Student: The target is a thioesterase from a Planctomycetaceae bacterium.

Target sequence: MRWTVELSSPSRFPPMRATLKVGATAEVEFVVAPEHVIPFSDHQMPAVLSTPQLIAFLEQAARTAMEEVLDEDERTVGVQVDVQHLAATPLGSRVLCRARVIHVQGRQATFQIEAHDSHERVARGVHRRQVIRVGRFAEQVRRKLPDVN

Starting minibinder: SEEFSEEEKEFLEKLEDLLEVFKEIVEEAEPDDDDILERIAGLMIRTMEEYVEEHDISDEVYEKFEEFKEKVRELMEEYEERREERRRRRRQ

Structure prediction before any mutation:
């Protein structure tokens, strides 16, 4: 999280390349697959979507919402996730994740996120993403590797 | 349309966009969404408060921000009234 602290002065960095509008929305749909389910060892338990995987797809929706405003050397990374997983969804079911921009400041955007299966809403929450420059971000991460030479 | 700076025009447009999005979120909200609605409203208001504190804005723009906060409060009240009506029907 050190790279997020360095953005405490928003006037020092340019805003995003294009205007990300409050209200902009993106959706991601997936089918619950075996790699997505809670790894129960109890055969009495049904195969259901795990919370970590649901969160990953919710992040993907938010990332998709930001893609059109990024320069070629920019990406986004998640910096906050606050999600309530409201209901279980079985293996083989479709899930729709939606992210809607509710706040933009400098190089950060905050999203209202939700997920639905074919029966009900299964998740709700708030998610924040930070725009990063690939070169600077990669250099910061590389410094944590054992052999930087 | 107004004798506002470019920064003030952008601020006022953002207030309108936030209000429209919040209205949509409130219309879609479920009865148990009071906590997340309060959180979203707080995020929207706090961000705009920080702008007002950091910039030298006109009294007219400040009044528009106060109106925005009042409209957000009104939407929360409408949500609460809808929640209370649903609870009364369920008890009948």
């Amino acid at each position: 999280m050190r790279w997020t602290v360095e953005l405490s002065s928003p006037s020092r960095f340019p805003p995003m390349r294009a205007t990300l509008k409050v209200g902009a929305t993106a959706e991601v749909e997936f089918v619950v697959a075996p790699e997505h389910v809670i790894p129960f060892s109890d055969h009495q338990m049904p195969a259901v979507l795990s919370t970590p995987q649901l969160i990953a797809f919710l992040e993907q929706a938010a990332r998709t919402a930001m893609e059109e405003v990024l320069d070629e050397d920019e990406r986004t990374v998640g910096v906050q996730v606050d999600v309530q997983h409201l209901a279980a969804t079985p293996l083989g079911s479709r899930v729709l994740c939606r992210a809607r921009v509710i706040h933009v400041q400098g190089r950060q955007a905050t999203f209202q996120i939700e997920a639905h299966d074919s029966h009900e809403r299964v998740a709700r929450g708030v998610h924040r993403r930070q725009v990063i420059r690939v070169g600077r971000f990669a250099e910061q991460v590389r410094r944590k590797l054992p052999d930087v030479n | 349309s107004e004798e506002f700076s470019e920064e003030e025009k952008e601020f006022l447009e953002k207030l309108e966009d936030l209000l429209e999005v919040f209205k949509e979120i409130v219309e879609e909200a479920e009865p148990d969404d009071d906590d997340i609605l309060e959180r979203i409203a707080g995020l929207m208001i706090r961000t705009m408060e920080e702008y007002v504190e950091e910039h030298d804005i006109s009294d007219e723009v400040y009044e528009k921000f106060e109106e925005f906060k009042e409209k957000v409060r009104e939407l929360m009240e409408e949500y609460e009234e809808r929640r209370e009506e649903r609870r009364r029907r369920r008890r009948q």

Tutor: All structures and effects of sequence changes here are computed predictions, not measurements.

Student: The first variant combines V21F, D33G, D35T and I36M. Binder Val21 touches target Val22, Ile36 rests on target Gly125 and Val126, and both aspartates pair with target Arg124, Asp33 also with Arg121. True or false: predicted binding changes very little from the start.

Tutor: False; it deteriorates sharply, and no reliable pose emerges. Removing acids beside the target's arginines may hurt, but the substitutions cannot be judged separately. The starting design remains the parent.

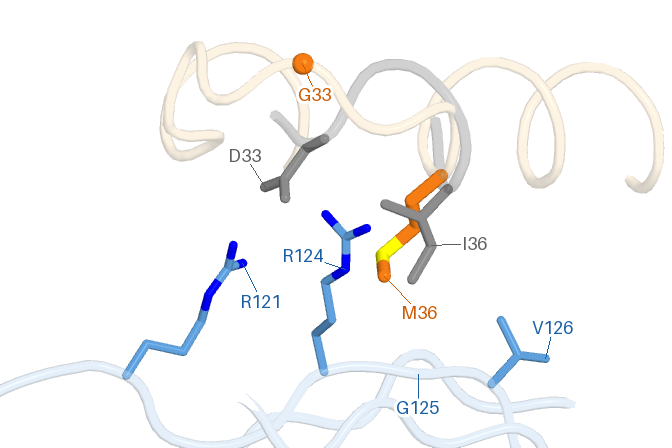
I36M and D33G overlaid on the parent's pose near target Arg121, Arg124, Gly125 and Val126, with old side chains gray, new ones orange and target residues blue. Dashes in these pictures mark polar contacts in a single prediction; only those that persist from model to model count as bonds in the text.

Student: K23E and D34E alter binder helix residues with no steady hold on the target. Is the predicted effect enhancing, neutral or detrimental?

Tutor: Neutral. Neither glutamate engages the target, which probably explains why even a charge reversal is tolerated. The parent stays.

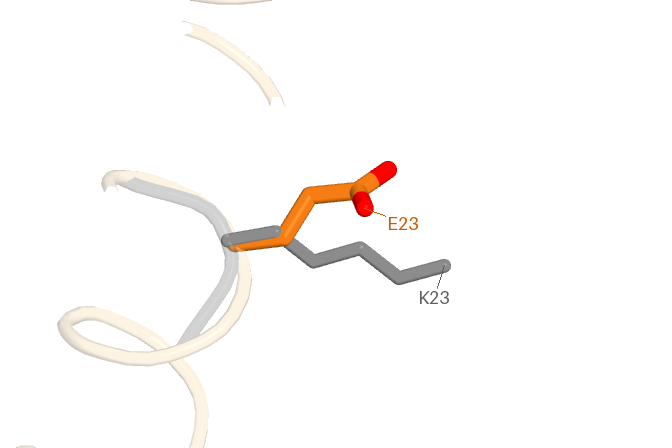
K23E, with no target residue close enough to draw.

Student: L18R and E24I sit in the first helix, where Leu18 touches target Val22 and Glu24 grazes target Arg100. Is this variant predicted to bind worse?

Tutor: No, it is about equivalent and is not kept. Arg18 and Ile24 make the same contacts, suggesting that neither depends on the original chemistry.

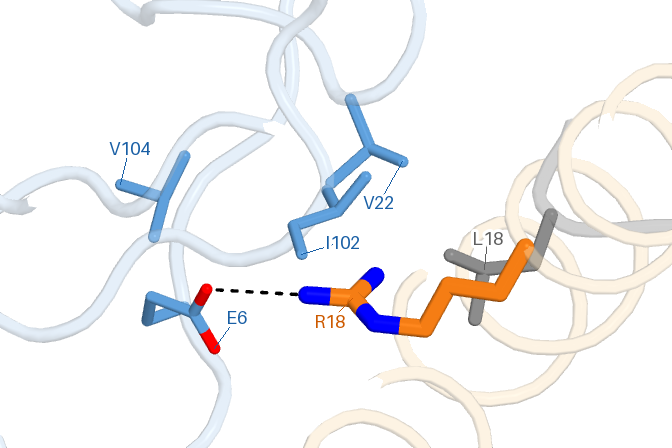
L18R with target Glu6, Val22, Ile102 and Val104.

Student: With I25Q and D35Y, the old Ile25 lies against target Arg100 and Gln112, and Asp35 pairs with target Arg124. Where does this variant land relative to the parent?

Tutor: Far below it in predicted binding, with no trustworthy pose. Glutamine may make poorer nonpolar contact with those long target side chains, and tyrosine cannot form the salt bridge. Either could contribute.

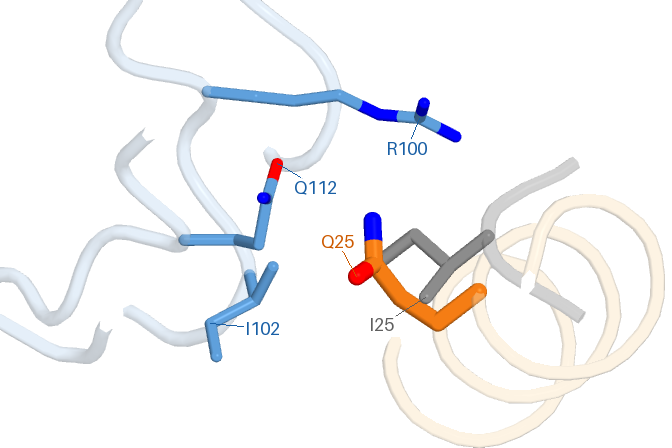
I25Q with target Arg100, Ile102 and Gln112.

Student: Next come K14Q and V21T. Binder Lys14 brushes target Val104, and Val21 touches target Val22. Is the variant expected to bind less or more avidly?

Tutor: More avidly, and it becomes the parent. Gln14 makes no steady contact, while Thr21 nestles against target Val22, Gly23 and Arg100. Threonine keeps valine's shape and adds a hydroxyl, which may suit this partly polar spot, though its effect is not isolated.

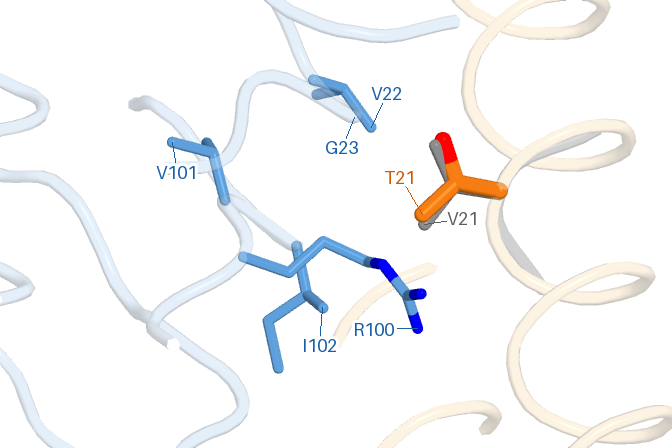
V21T with target Val22, Gly23, Arg100, Val101 and Ile102.

Student: I25K and E50K replace the isoleucine against target Arg100 and Gln112 and a glutamate skimming target Gln105. Should they be avoided?

Tutor: As a pair, yes; predicted binding drops steeply and the pose becomes uncertain. Lysine at 25 would bring positive charge beside target Arg100, a plausible source of repulsion.

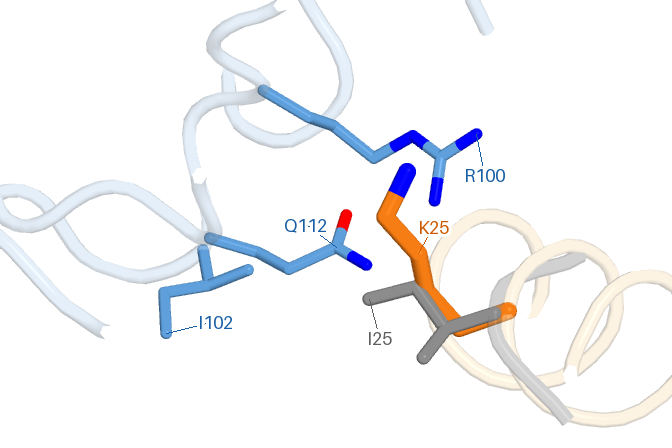
I25K overlaid on the parent's pose near target Arg100, Ile102 and Gln112.

Student: I25Y changes that same isoleucine, and T47D replaces a second-helix threonine hydrogen-bonded to target His103. True or false: modelled binding barely changes.

Tutor: False; it deteriorates greatly. Tyr25 contacts target Arg100, Ile102 and Gln112, while Asp47 touches His103, bonds through its backbone to Gln105 and pairs with Arg128. However, binder Thr21 loses target Gly23 and Arg100, and binder Glu13 loses target Lys21. The ring may displace the first helix, outweighing the new contacts.

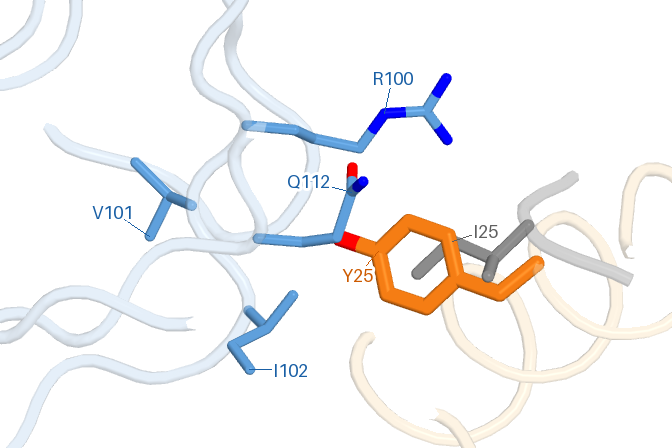
I25Y with target Arg100, Val101, Ile102 and Gln112.

Student: T21Y and I25F change neighbors on that helix, both touching target Arg100. How would you classify the predicted effect?

Tutor: Strongly detrimental, leaving no dependable pose. Aromatic rings are probably too bulky where compact, branched side chains fit against the target's strands.

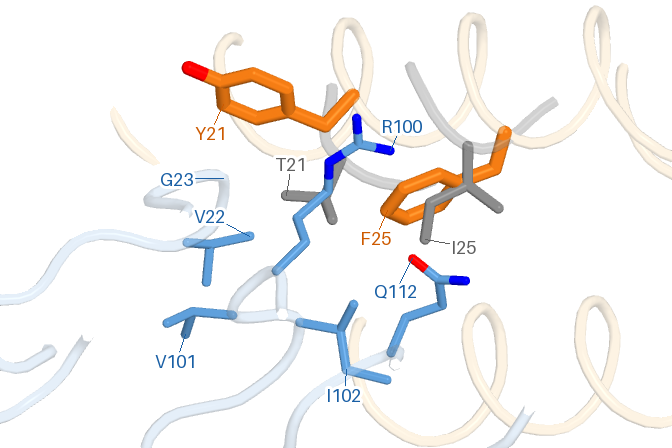
T21Y and I25F with target Val22, Gly23, Arg100, Val101, Ile102 and Gln112.

Student: E28S and E30Q alter Glu28, salt-bridged to target Arg98 and Arg100, and the loop's Glu30, paired with target Arg121. Is predicted binding worse than the parent's?

Tutor: Yes, it is worse. Ser28 loses contact, and Gln30 touches Arg121 without a charge to pair with it. Binder Asp32 gains a salt bridge to target Arg124, apparently too little compensation on this positive surface.

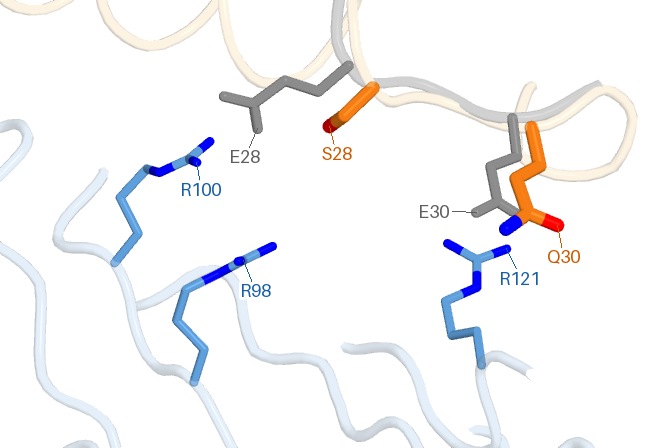
E28S and E30Q with target Arg98, Arg100 and Arg121.

Student: I36L, L43I, T47G and Y51L all lie in the second helix. Ile36 covers target Arg124 through Val126, Leu43 meets target Ile102 and Thr110, Thr47 bonds to target His103, and Tyr51 has no steady partner. Where does the variant land?

Tutor: Above the parent in predicted binding, so all are carried forward. The pose shifts: Leu36 keeps Arg124 and Gly125, Ile43 adds His103, Gly47 gives up the hydrogen bond, and Leu51 reaches target Gln105. Removing the side chain at 47 may let the helix settle differently, but no single substitution can claim the gain.

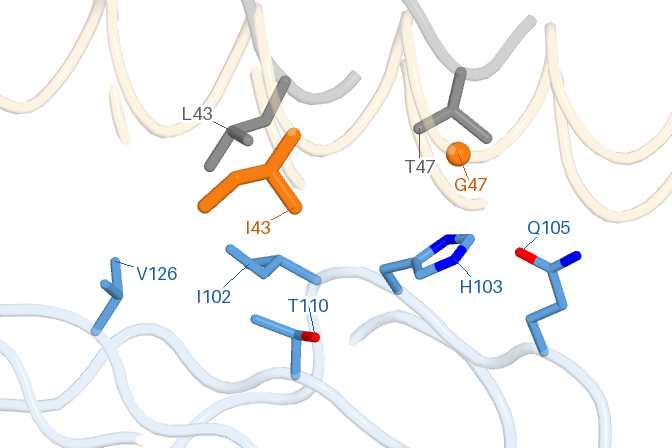
L43I and T47G with target Ile102, His103, Gln105, Thr110 and Val126.

Student: Now take E24W, E28S, L36M and I43L. Glu24 grazes target Arg100, Glu28 pairs with Arg98 and Arg100, Leu36 covers Arg124 and Gly125, and Ile43 meets Ile102, His103 and Thr110. Is binding expected to be less or more avid?

Tutor: Much less avid. Trp24 lies against Arg100, but Ser28 disengages, Met36 keeps only Arg124, and Leu43 makes only glancing contact. Lost charge pairing and looser packing probably add up.

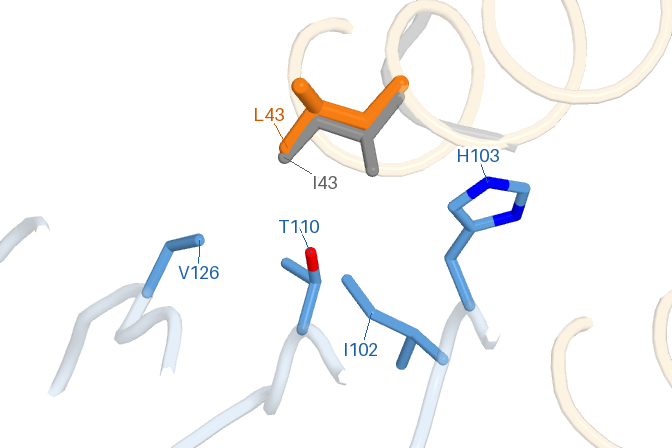
I43L with target Ile102, His103, Thr110 and Val126.

Student: S5T and R83S change residues in the opening loop and third helix, neither steadily touching the target. Should they be avoided?

Tutor: Not necessarily; they are predicted to be neutral, probably because both stay out of the interface. The parent is unchanged.

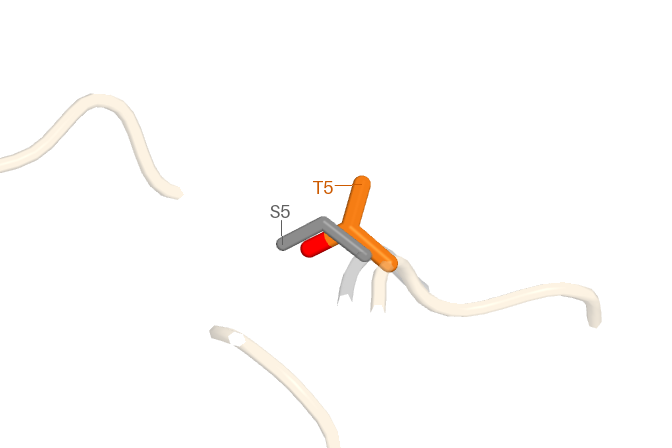
S5T, with no target residue near enough to show.

Student: I25F and E28G replace the isoleucine on target Arg100 and the glutamate pairing with Arg98 and Arg100. True or false: predicted binding changes very little.

Tutor: False; it falls a long way. Phe25 touches target Arg100, Ile102 and Gln112, but Gly28 offers no salt bridge, and binder Thr21 slips off target Gly23. As with tyrosine, a ring at 25 may unsettle its neighbors.

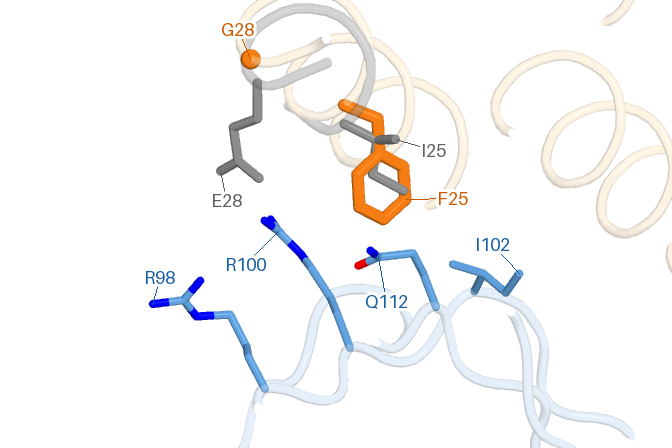
I25F and E28G with target Arg98, Arg100, Ile102 and Gln112.

Student: L18F and L36Q replace leucines touching target Val22 and target Arg124 and Gly125, respectively. Enhancing, neutral or detrimental?

Tutor: Neutral in the prediction, so neither is kept. The pose shifts, with Phe18 still on Val22 and Gln36 resting on Arg124 while hydrogen-bonding to Gly125's backbone. That bond may offset lost nonpolar contact.

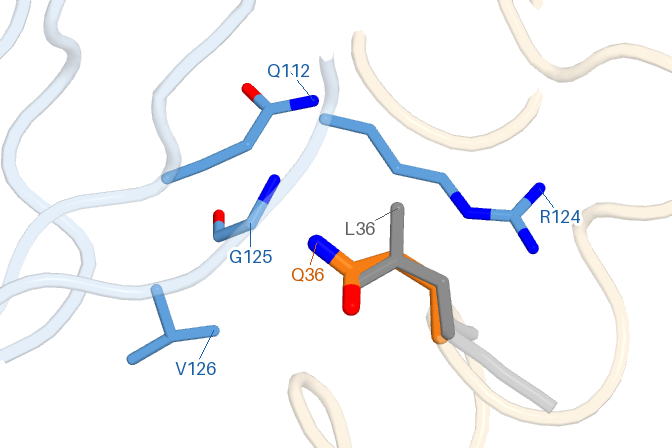
L36Q with target Gln112, Arg124, Gly125 and Val126.

Student: Consider L18I, E28R, D32V and I43Q. Leu18 touches target Val22, Glu28 pairs with Arg98 and Arg100, Asp32 engages Arg121 and Arg124, and Ile43 meets Ile102, His103 and Thr110. Is predicted binding worse?

Tutor: Yes, far worse, with no credible pose. Arginine at 28 would face like charges, valine removes an acid, and glutamine brings polarity to a largely nonpolar patch. Any of these could be responsible.

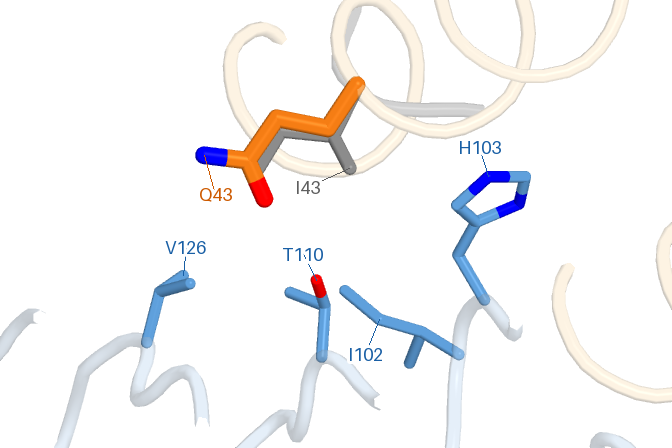
I43Q with target Ile102, His103, Thr110 and Val126.

Student: E2G alters a loop residue with no steady target contact, and L18G the leucine on target Val22. Where does this variant land?

Tutor: Above the parent in predicted binding, and it takes over. Gly2 stays unengaged and Gly18 hardly reaches Val22, but binder Gln14 now touches Val22 and hydrogen-bonds to target His103 and the backbone of Val104. Removing bulk at 18 may let Gln14 approach, although E2G could also contribute.

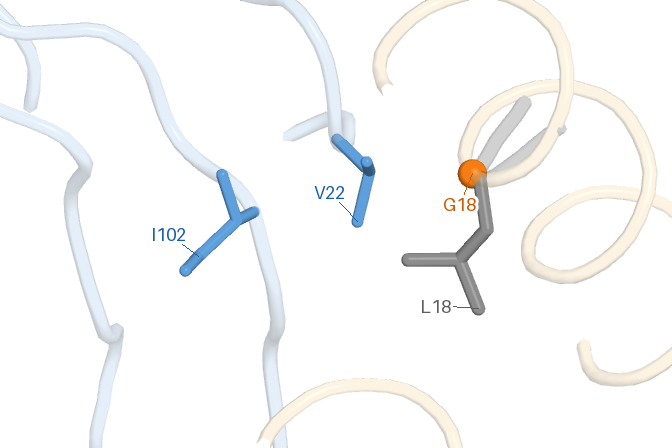
L18G with target Val22 and Ile102.

Student: In I25Q with E50V, the old Ile25 lies on target Arg100 and Gln112, and Glu50 now hydrogen-bonds to target Gln105. Is expected binding less or more avid?

Tutor: Less avid. Gln25 only brushes its partners, Val50 touches Gln105 without the hydrogen bond, and binder Thr21 loses target Val22. Both substitutions may loosen the fit.

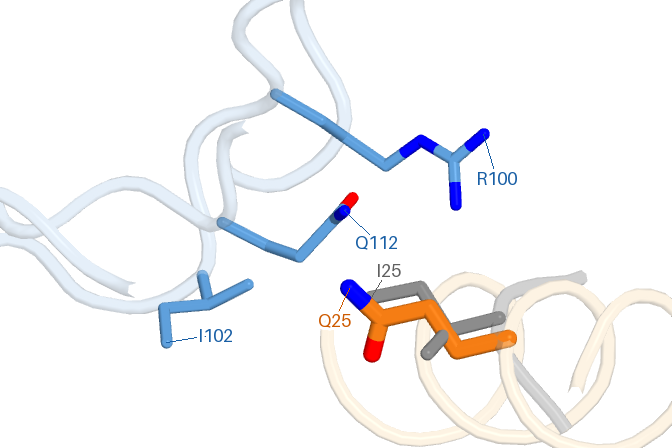
I25Q with target Arg100, Ile102 and Gln112.

Student: Which design is best overall?

Tutor: The one carrying E2G, K14Q, L18G, V21T, I36L, L43I, T47G and Y51L. It is predicted to bind far better than the start, with a confidently modelled interface.

Final sequence: SGEFSEEEKEFLEQLEDGLETFKEIVEEAEPDDDDLLERIAGIMIRGMEELVEEHDISDEVYEKFEEFKEKVRELMEEYEERREERRRRRRQ

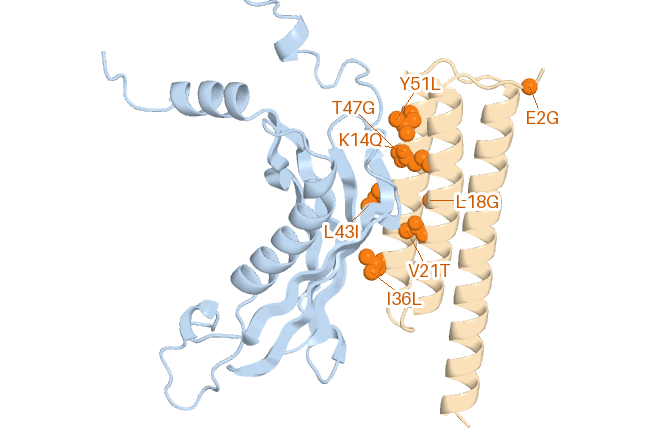
The final complex, with the target pale blue, the binder pale orange and side chains differing from the start as orange spheres.

Student: What does this target want from a binder?

Tutor: The predictions favor a compact, nonpolar center: binder Ile25 against target Arg100 and Gln112, and Ile40, Ile43 and Met44 around target Ile102. Acids at binder positions 28, 30, 32 and 33 complement the target's Arg98, Arg100, Arg121 and Arg124, while binder Arg39 pairs with target Asp82. Of these, positions 40, 44 and 39 are never varied.

Along the first helix, they favor a small residue at 21, where threonine hydrogen-bonds to target Gly23's backbone, and room at 18, with Gln14 reaching target His103 and Val104. Along the second, Gly47 accompanies contacts from binder Glu50, Leu51 and Glu54 to target Gln105, and position 36 accepts leucine or glutamine.

They disfavor rings at 21 or 25, polar residues at 25, and removing or reversing the charge at 28. Every variant replacing Ile25 or Glu28 is predicted to bind worse, though each also carries other substitutions.